Minibinder variants against an Abi family protein

A phenylalanine on a strand, just past a helical stretch rich in aromatic rings, marked the binding site on the target, an Abi family protein from Gammaproteobacteria. All structures here were computed, and every verdict on binding came from a prediction of the interface, with nothing measured.

Target sequence: MGYSRPWTSFSEQLELLKFRGMVVTDEAAALDYLQRVGYYRLSAYWYPFRKFEVVQDNKTGKLSTKAMDEFQPGTQFVDAVHLYLFDKQ

Starting minibinder, 63 residues: QKKYIIIKVRDEETGEVPPVEVSKREQIEIIRKARKKYGEDFSLEELAEALTEFLEEKLKKAQ

In silico complex, binder last:
């Protein structure tokens, strides 16, 4: 793990997202969103943009899903912001 | 232009199934389902459960 244990600064959170492949074009705005909304809550809106490994048992139709640490190519911080704002309308 | 999140699904016996497309509207539906089922502060694990259920239903309808 690249984190300090219980608390990570907003800058450290943003750098982790960039390390995982997220594109951040306006860092000041991204830091503002991390501070105002919170990493935990925002993470729900970028979760589907992570790379996934999904396996299906075709007898039962049950899925086993595993999100990878990396984001899908071209994922931007603003993609999550747009989903967040849409959800709050 | 990409309007969907594309999730690749693999079959344990045959290898692969067609990728599942998840629209932005469907993504919001999954989040809202997780919130309703698990509470306002649902965990990422709980969100993963909601996503998994959504994908299972979508694959069944594709039969």
């Amino acid at each position: 793990m690249g984190y300090s244990r219980p608390w990570t600064s907003f800058s450290e959170q943003l750098e982790l997202l960039k390390f995982r492949g997220m594109v951040v074009t306006d860092e000041a705005a991204a830091l503002d969103y991390l501070q105002r909304v919170g990493y935990y809550r925002l993470s729900a809106y970028w979760y589907p943009f992570r790379k996934f490994e999904v396996v299906q048992d075709n007898k039962t139709g049950k899925l086993s899903t595993k999100a990878m640490d990396e984001f899908q190519p071209g994922t931007q911080f603003v993609d999550a912001v747009h989903l967040y704002l849409f959800d709050k309308q | 232009q990409k309007k969907y999140i594309i999730i690749k699904v693999r079959d344990e016996e045959t290898g692969e199934v067609p990728p599942v497309e998840v629209s932005k509207r469907e993504q919001i539906e999954i989040i809202r389902k997780a919130r309703k089922k698990y509470g306002e502060d649902f965990s990422l694990e709980e969100l993963a459960e909601a996503l998994t259920e959504f994908l299972e239903e979508k694959l069944k309808k594709a039969q």

That phenylalanine, target Phe52, met the binder's first strand and second helix. The strand also formed backbone hydrogen bonds with target Val54 and Gln56, while the binder's first helix lay against target Tyr45, Leu83 and Asp87. Each mutant was made from and compared with the incumbent, the best design up to that point.

I5V, in the first strand, ranked about level with the start, which remained the incumbent. Valine lay against target Pro48 and Phe49 just as isoleucine had, suggesting that either branched hydrophobic side chain suited this patch.

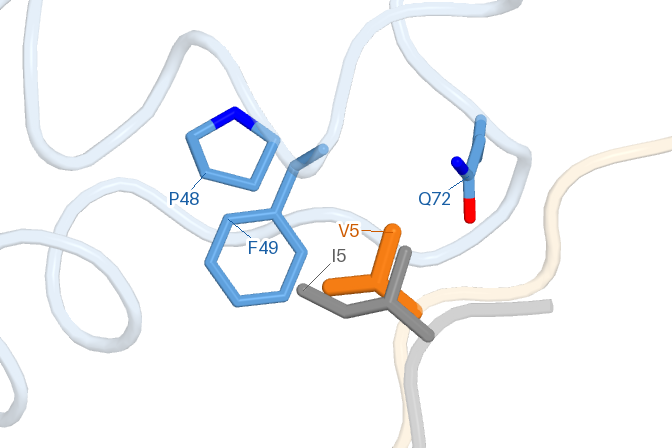
I5V beside target Pro48, Phe49 and Gln72, with the old side chain gray, the new one orange and target residues blue. The close-ups each come from a single predicted structure, whose polar contacts are dashed; the text counts only contacts that most of the models share.

R32Q, in the first helix, made little difference to predicted binding and was set aside. Arginine had formed a salt bridge with target Asp87 and hydrogen-bonded to its backbone. Neutral glutamine still hydrogen-bonded to that residue, which apparently sufficed.

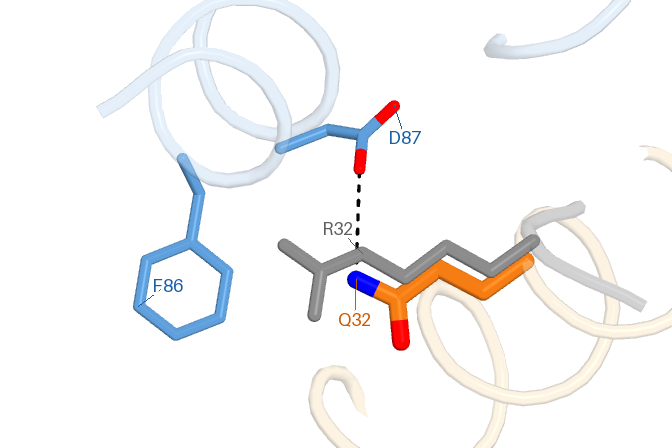
R32Q with target Phe86 and Asp87.

A48L, in the second helix, ranked higher and became the incumbent. Alanine had reached only target Tyr47, whereas leucine extended to Phe52 and Thr65 as well. The larger side chain probably buried hydrophobic surface that a methyl group had left open.

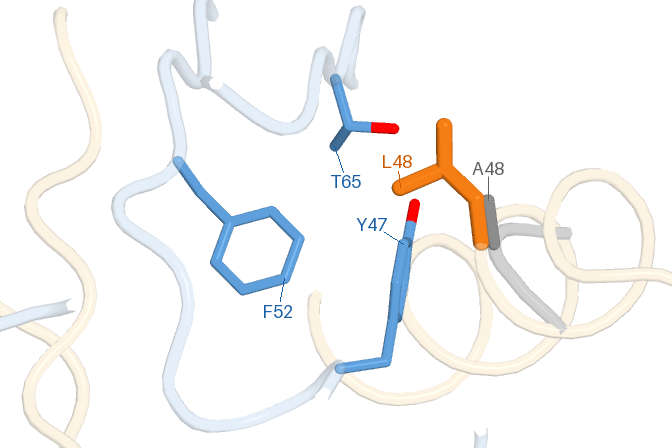
A48L among target Tyr47, Phe52 and Thr65.

I6K left the ranking essentially unchanged and was not kept. Isoleucine at this first-strand position had only grazed target Gln72. Lysine made a backbone hydrogen bond to it, an interaction that needs no positive charge.

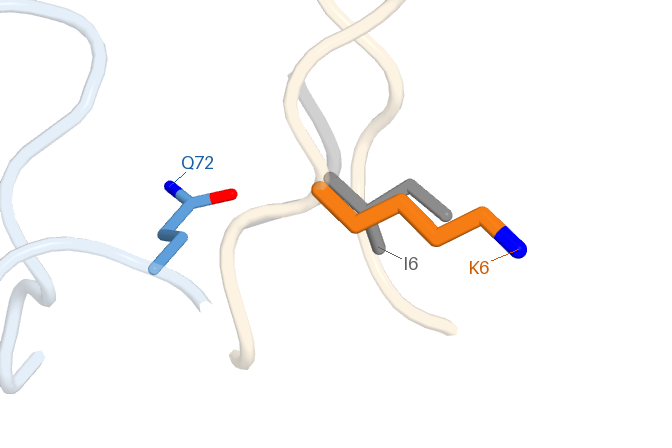
I6K next to target Gln72.

With D11E, at the end of the first strand, the modelled interface deteriorated. Aspartate had brushed target Gln56 and Asn58, but glutamate found no lasting partner and the binder shifted. Its second helix gained contact with target Ala67, while binder Ile5 lost target Phe49, and binder Glu12 lost target Val55 and its backbone bond to Gln56. The longer side chain may have disturbed the strand pairing, and aspartate stayed.

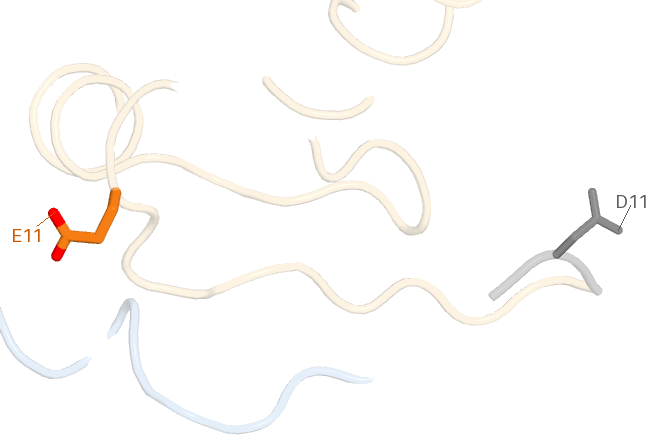
D11E, with the old binder laid onto the new pose and no target residue near enough to draw.

The combination of V9M, R10I and R35F ranked far lower and was discarded. In the incumbent, Val9 had touched target Val54, Arg10 had paired its backbone with target Val54 and Gln56, and Arg35 had made a hydrogen bond to target Tyr45 and a salt bridge to Asp87. The mutant could not be placed reliably, so its contacts were unknown and no single mutation could be blamed.

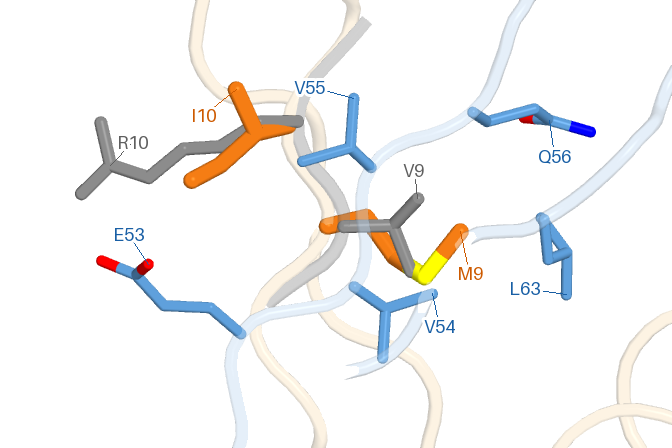
R10I and V9M with target Glu53, Val54, Val55, Gln56 and Leu63.

L47F, in the second helix, was predicted to boost binding greatly and was carried forward. Leucine had rested on target Ala44 and Tyr47; phenylalanine sat against Tyr47, Pro48 and Phe52. Aromatic rings pack well against proline and one another, a likely reason for the gain. Elsewhere, the binder gave up hydrogen bonds to target Tyr40 and Asn58 but added contacts with Tyr45 and Tyr47.

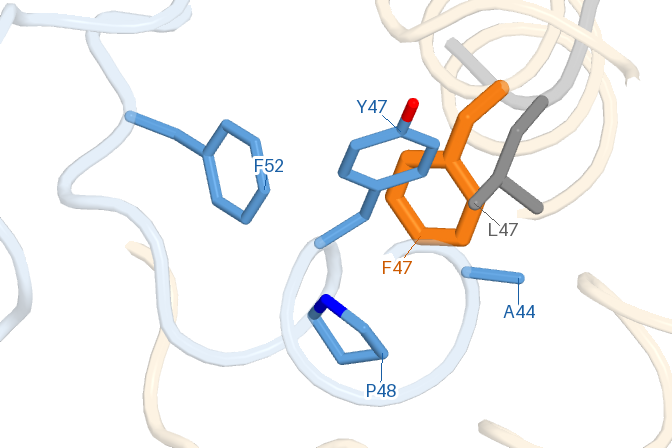
L47F amid target Ala44, Tyr47, Pro48 and Phe52.

R25K ranked about the same, leaving the incumbent in place. This first-helix arginine had scarcely reached target Phe86, and lysine kept the charge without any persistent contact, so little seemed to be at stake.

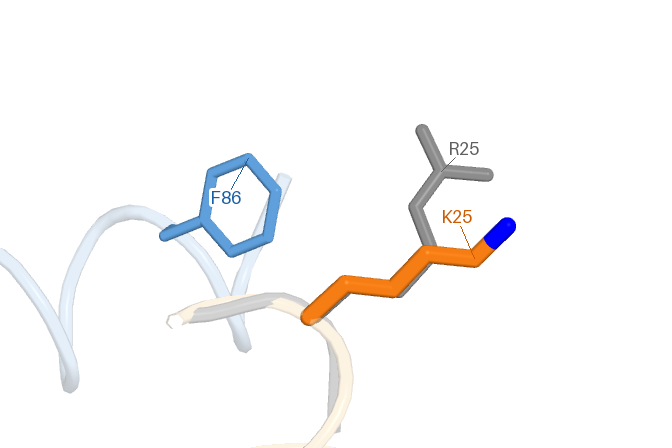
R25K near target Phe86.

E21V, in the second strand, improved the modelled interface and was kept. Neither residue held a contact with the target, although binder Lys2 now met target Asp79 and binder Ile5 met target Gln72. Valine favors strands and may have steadied the binder's sheet, but no direct contact explained the result.

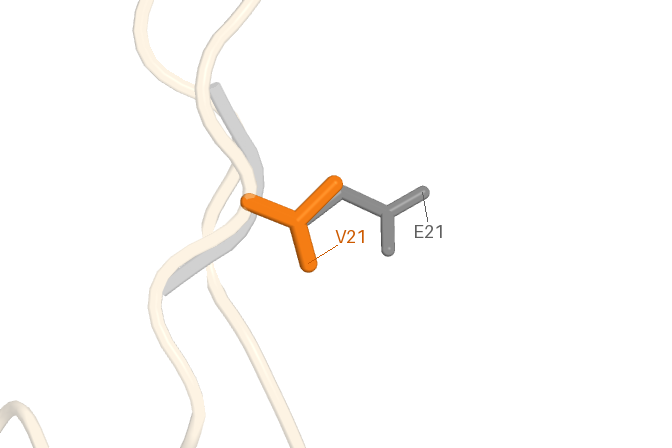
E21V, with no target residue close enough to show.

Together, D11Y, Q27V and L48V were predicted to diminish binding and were dropped. Binder position 11 exchanged target Asn58 for Gln56, position 27 kept target Pro48 but lost Leu83, and position 48 kept target Phe52 while trading Lys66 and Ala67 for Thr65. Other packing on target Val54, Leu63 and Gln72 also went. The shorter valines may have covered less surface, but their effects could not be separated from the tyrosine's.

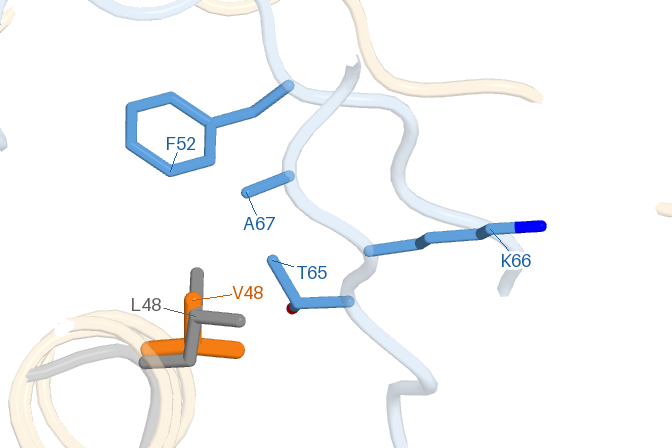
L48V with target Phe52, Thr65, Lys66 and Ala67.

L59F, late in the second helix, ranked lower, so leucine was retained. The ring kept the contact with target Leu63 and added Gln56, while binder Ile5 lost target Gln72 and new packing appeared on target Arg50 and Asn58. These contacts offered no clear cause for the decline.

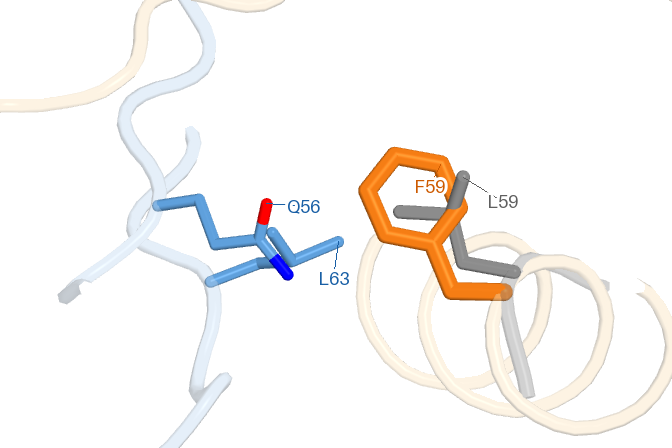
L59F beside target Gln56 and Leu63.

A mutant carrying Q1N, D11N and P18V ranked higher and took over as incumbent. Binder Asn1 held target His82 as glutamine had, Asn11 added a hydrogen bond to target Asn58, and position 18 stayed off the interface. Binder Lys3 replaced Lys2 against target Phe49 and Asp79, forming a salt bridge with the latter. An amide able to donate a hydrogen bond, or a strand relieved of proline, could have helped, but neither was tested alone.

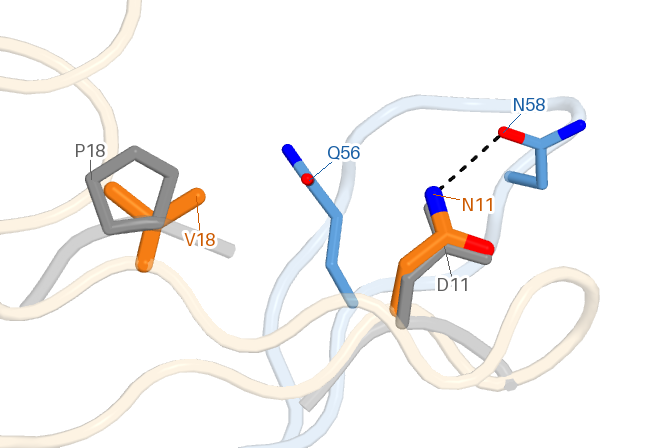
D11N and P18V with target Gln56 and Asn58.

After I28V, in the first helix, predicted binding held steady and the incumbent stood. Valine kept target Leu83, Phe86 and Asp87 but no longer reached Tyr45. Binder Lys3 also lost packing, perhaps offset by a new salt bridge from binder Arg10 to target Glu53.

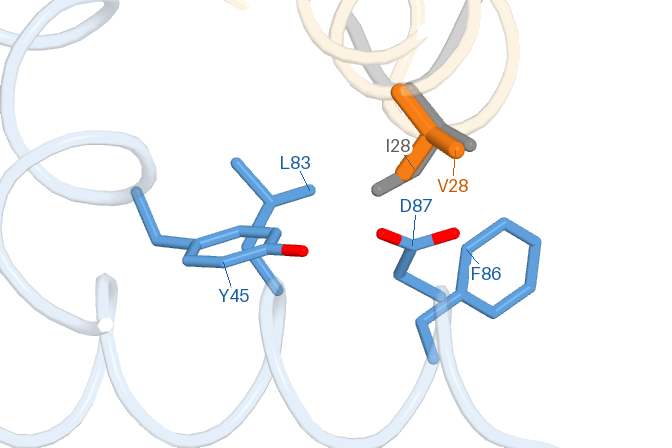
I28V among target Tyr45, Leu83, Phe86 and Asp87.

The L51K mutation made the modelled interface deteriorate and was rejected. Both side chains lay on target Phe52 from the second helix, but lysine brought a charge into a hydrophobic cluster, where shedding water was probably costly. Binder Lys2 also displaced Lys3, and the salt bridge to target Asp79 disappeared.

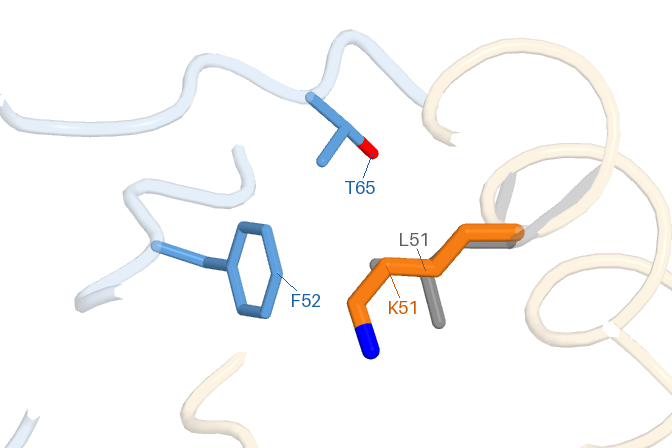
L51K with target Phe52 and Thr65.

E13S, Q27F and F47M jointly ranked lower and were not adopted. Binder position 13 lost its hydrogen bond to target Asn58, position 27 lost target Leu83, and position 47 lost target Pro48. Binder Lys3 also left target Phe49 and Asp79. A cost for removing the ring at 47 would agree with L47F, though this mutant did not isolate it.

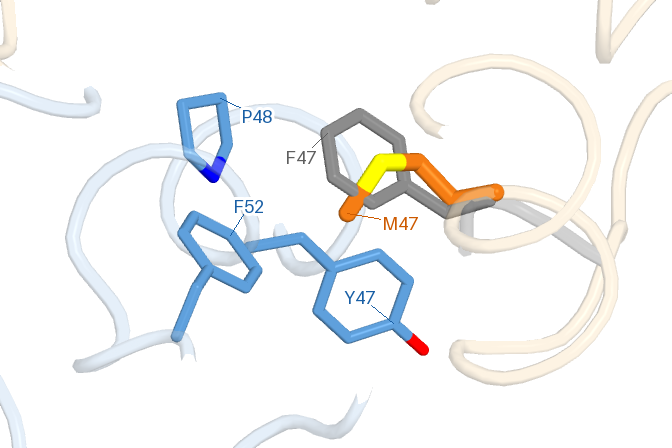
F47M against target Tyr47, Pro48 and Phe52.

V9I ranked alongside the incumbent and did not replace it. Isoleucine preserved the first-strand contact with target Val54 and also reached Leu63. Since the binder's second helix already covered that leucine, there may have been little left to bury.

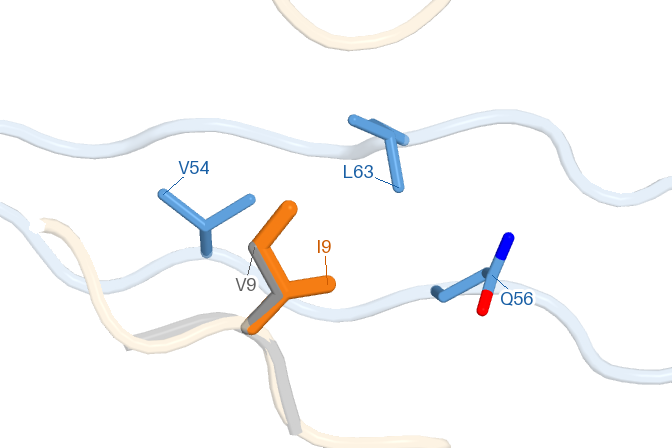
V9I near target Val54, Gln56 and Leu63.

With Q27M, the modelled interface neither improved nor deteriorated appreciably, and glutamine stayed. From the first helix, methionine kept target Pro48 and Leu83 and added Phe49. Any hydrophobic gain may have been cancelled as binder Lys3 gave way to Lys2 and lost its salt bridge with target Asp79.

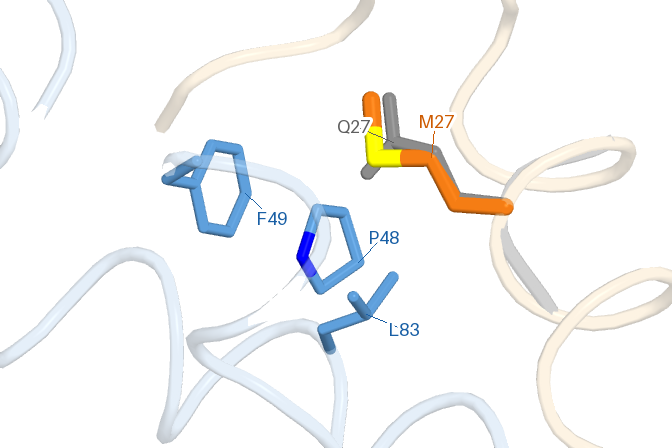
Q27M beside target Pro48, Phe49 and Leu83.

Combining E12H, F42I and T52Q had no clear effect on rank, and none was carried forward. Binder His12 kept the backbone pairing with target Gln56 while removing a negative charge near target Asp57. Binder Ile42 still touched target Ala44 but met Tyr47 through a backbone hydrogen bond instead of packing. Binder Gln52 added bonds to the backbone of target Leu63 and Thr65. Gains and losses may have balanced, or all been small.

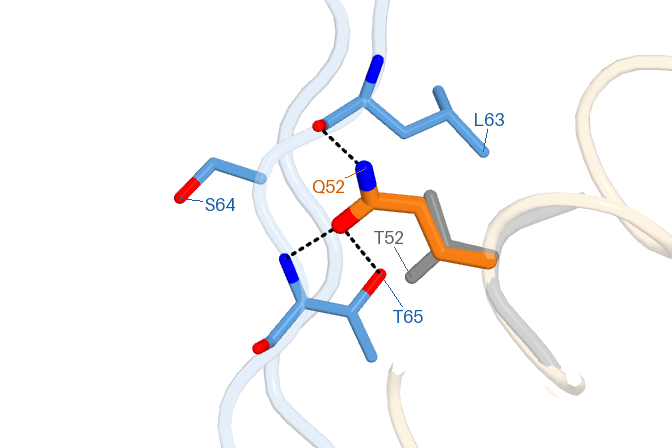
T52Q with target Leu63, Ser64 and Thr65.

K3Y, in the N-terminal loop, ranked on a par with the incumbent and was left out. Lysine had touched target Phe49 and formed a salt bridge with Asp79, whereas tyrosine made no stable contact. That bridge therefore seemed dispensable, and a weak explanation for the earlier outcomes in which it came or went.

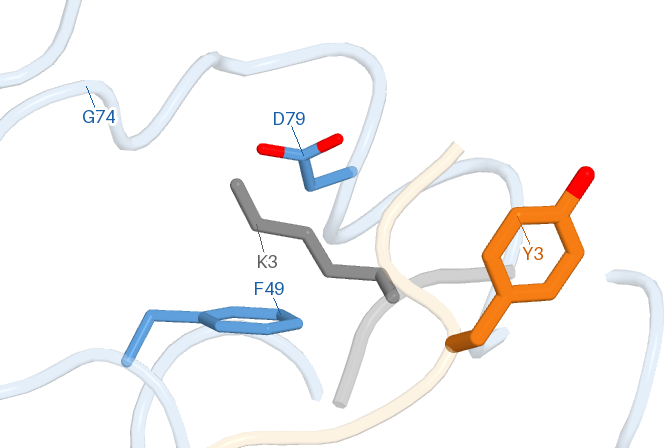
K3Y with target Phe49, Gly74 and Asp79.

The best design overall carried A48L, L47F, E21V, Q1N, D11N and P18V. It ranked far higher than the start, and its interface was predicted with confidence.

Final sequence: NKKYIIIKVRNEETGEVVPVVVSKREQIEIIRKARKKYGEDFSLEEFLEALTEFLEEKLKKAQ

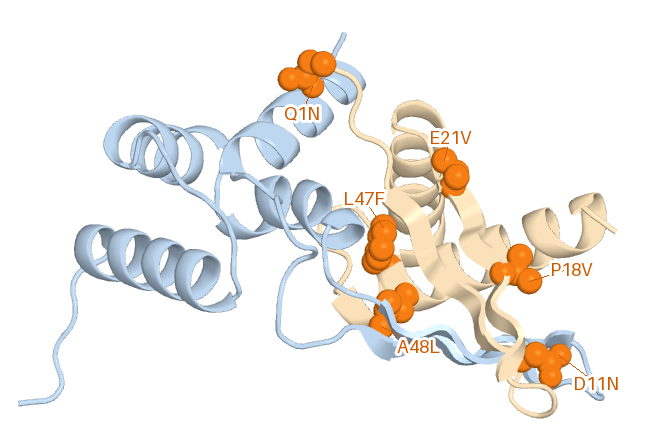
The whole final complex, with the target pale blue, the binder pale orange and side chains that differ from the start as orange spheres.

The predictions chiefly favored hydrophobic cover for target Tyr47, Pro48 and Phe52, supplied by an aromatic ring at binder position 47 and leucines at 48 and 51. The favored design also paired the backbone of binder residues 10 and 12 with the target strand at Val54 and Gln56, and offered target Asp87 hydrogen-bonding partners at 32 and 35. Valine was preferred at binder position 21, away from the interface, while Asn1, Asn11 and Val18 were supported only as a group. Binder positions 5, 9 and 28 accepted either valine or isoleucine.

The changes to avoid in the binder, by these predictions, were lysine at 51, glutamate at 11 and phenylalanine at 59, along with the combinations that shortened Leu48 or removed the ring of Phe47, and above all V9M, R10I and R35F together.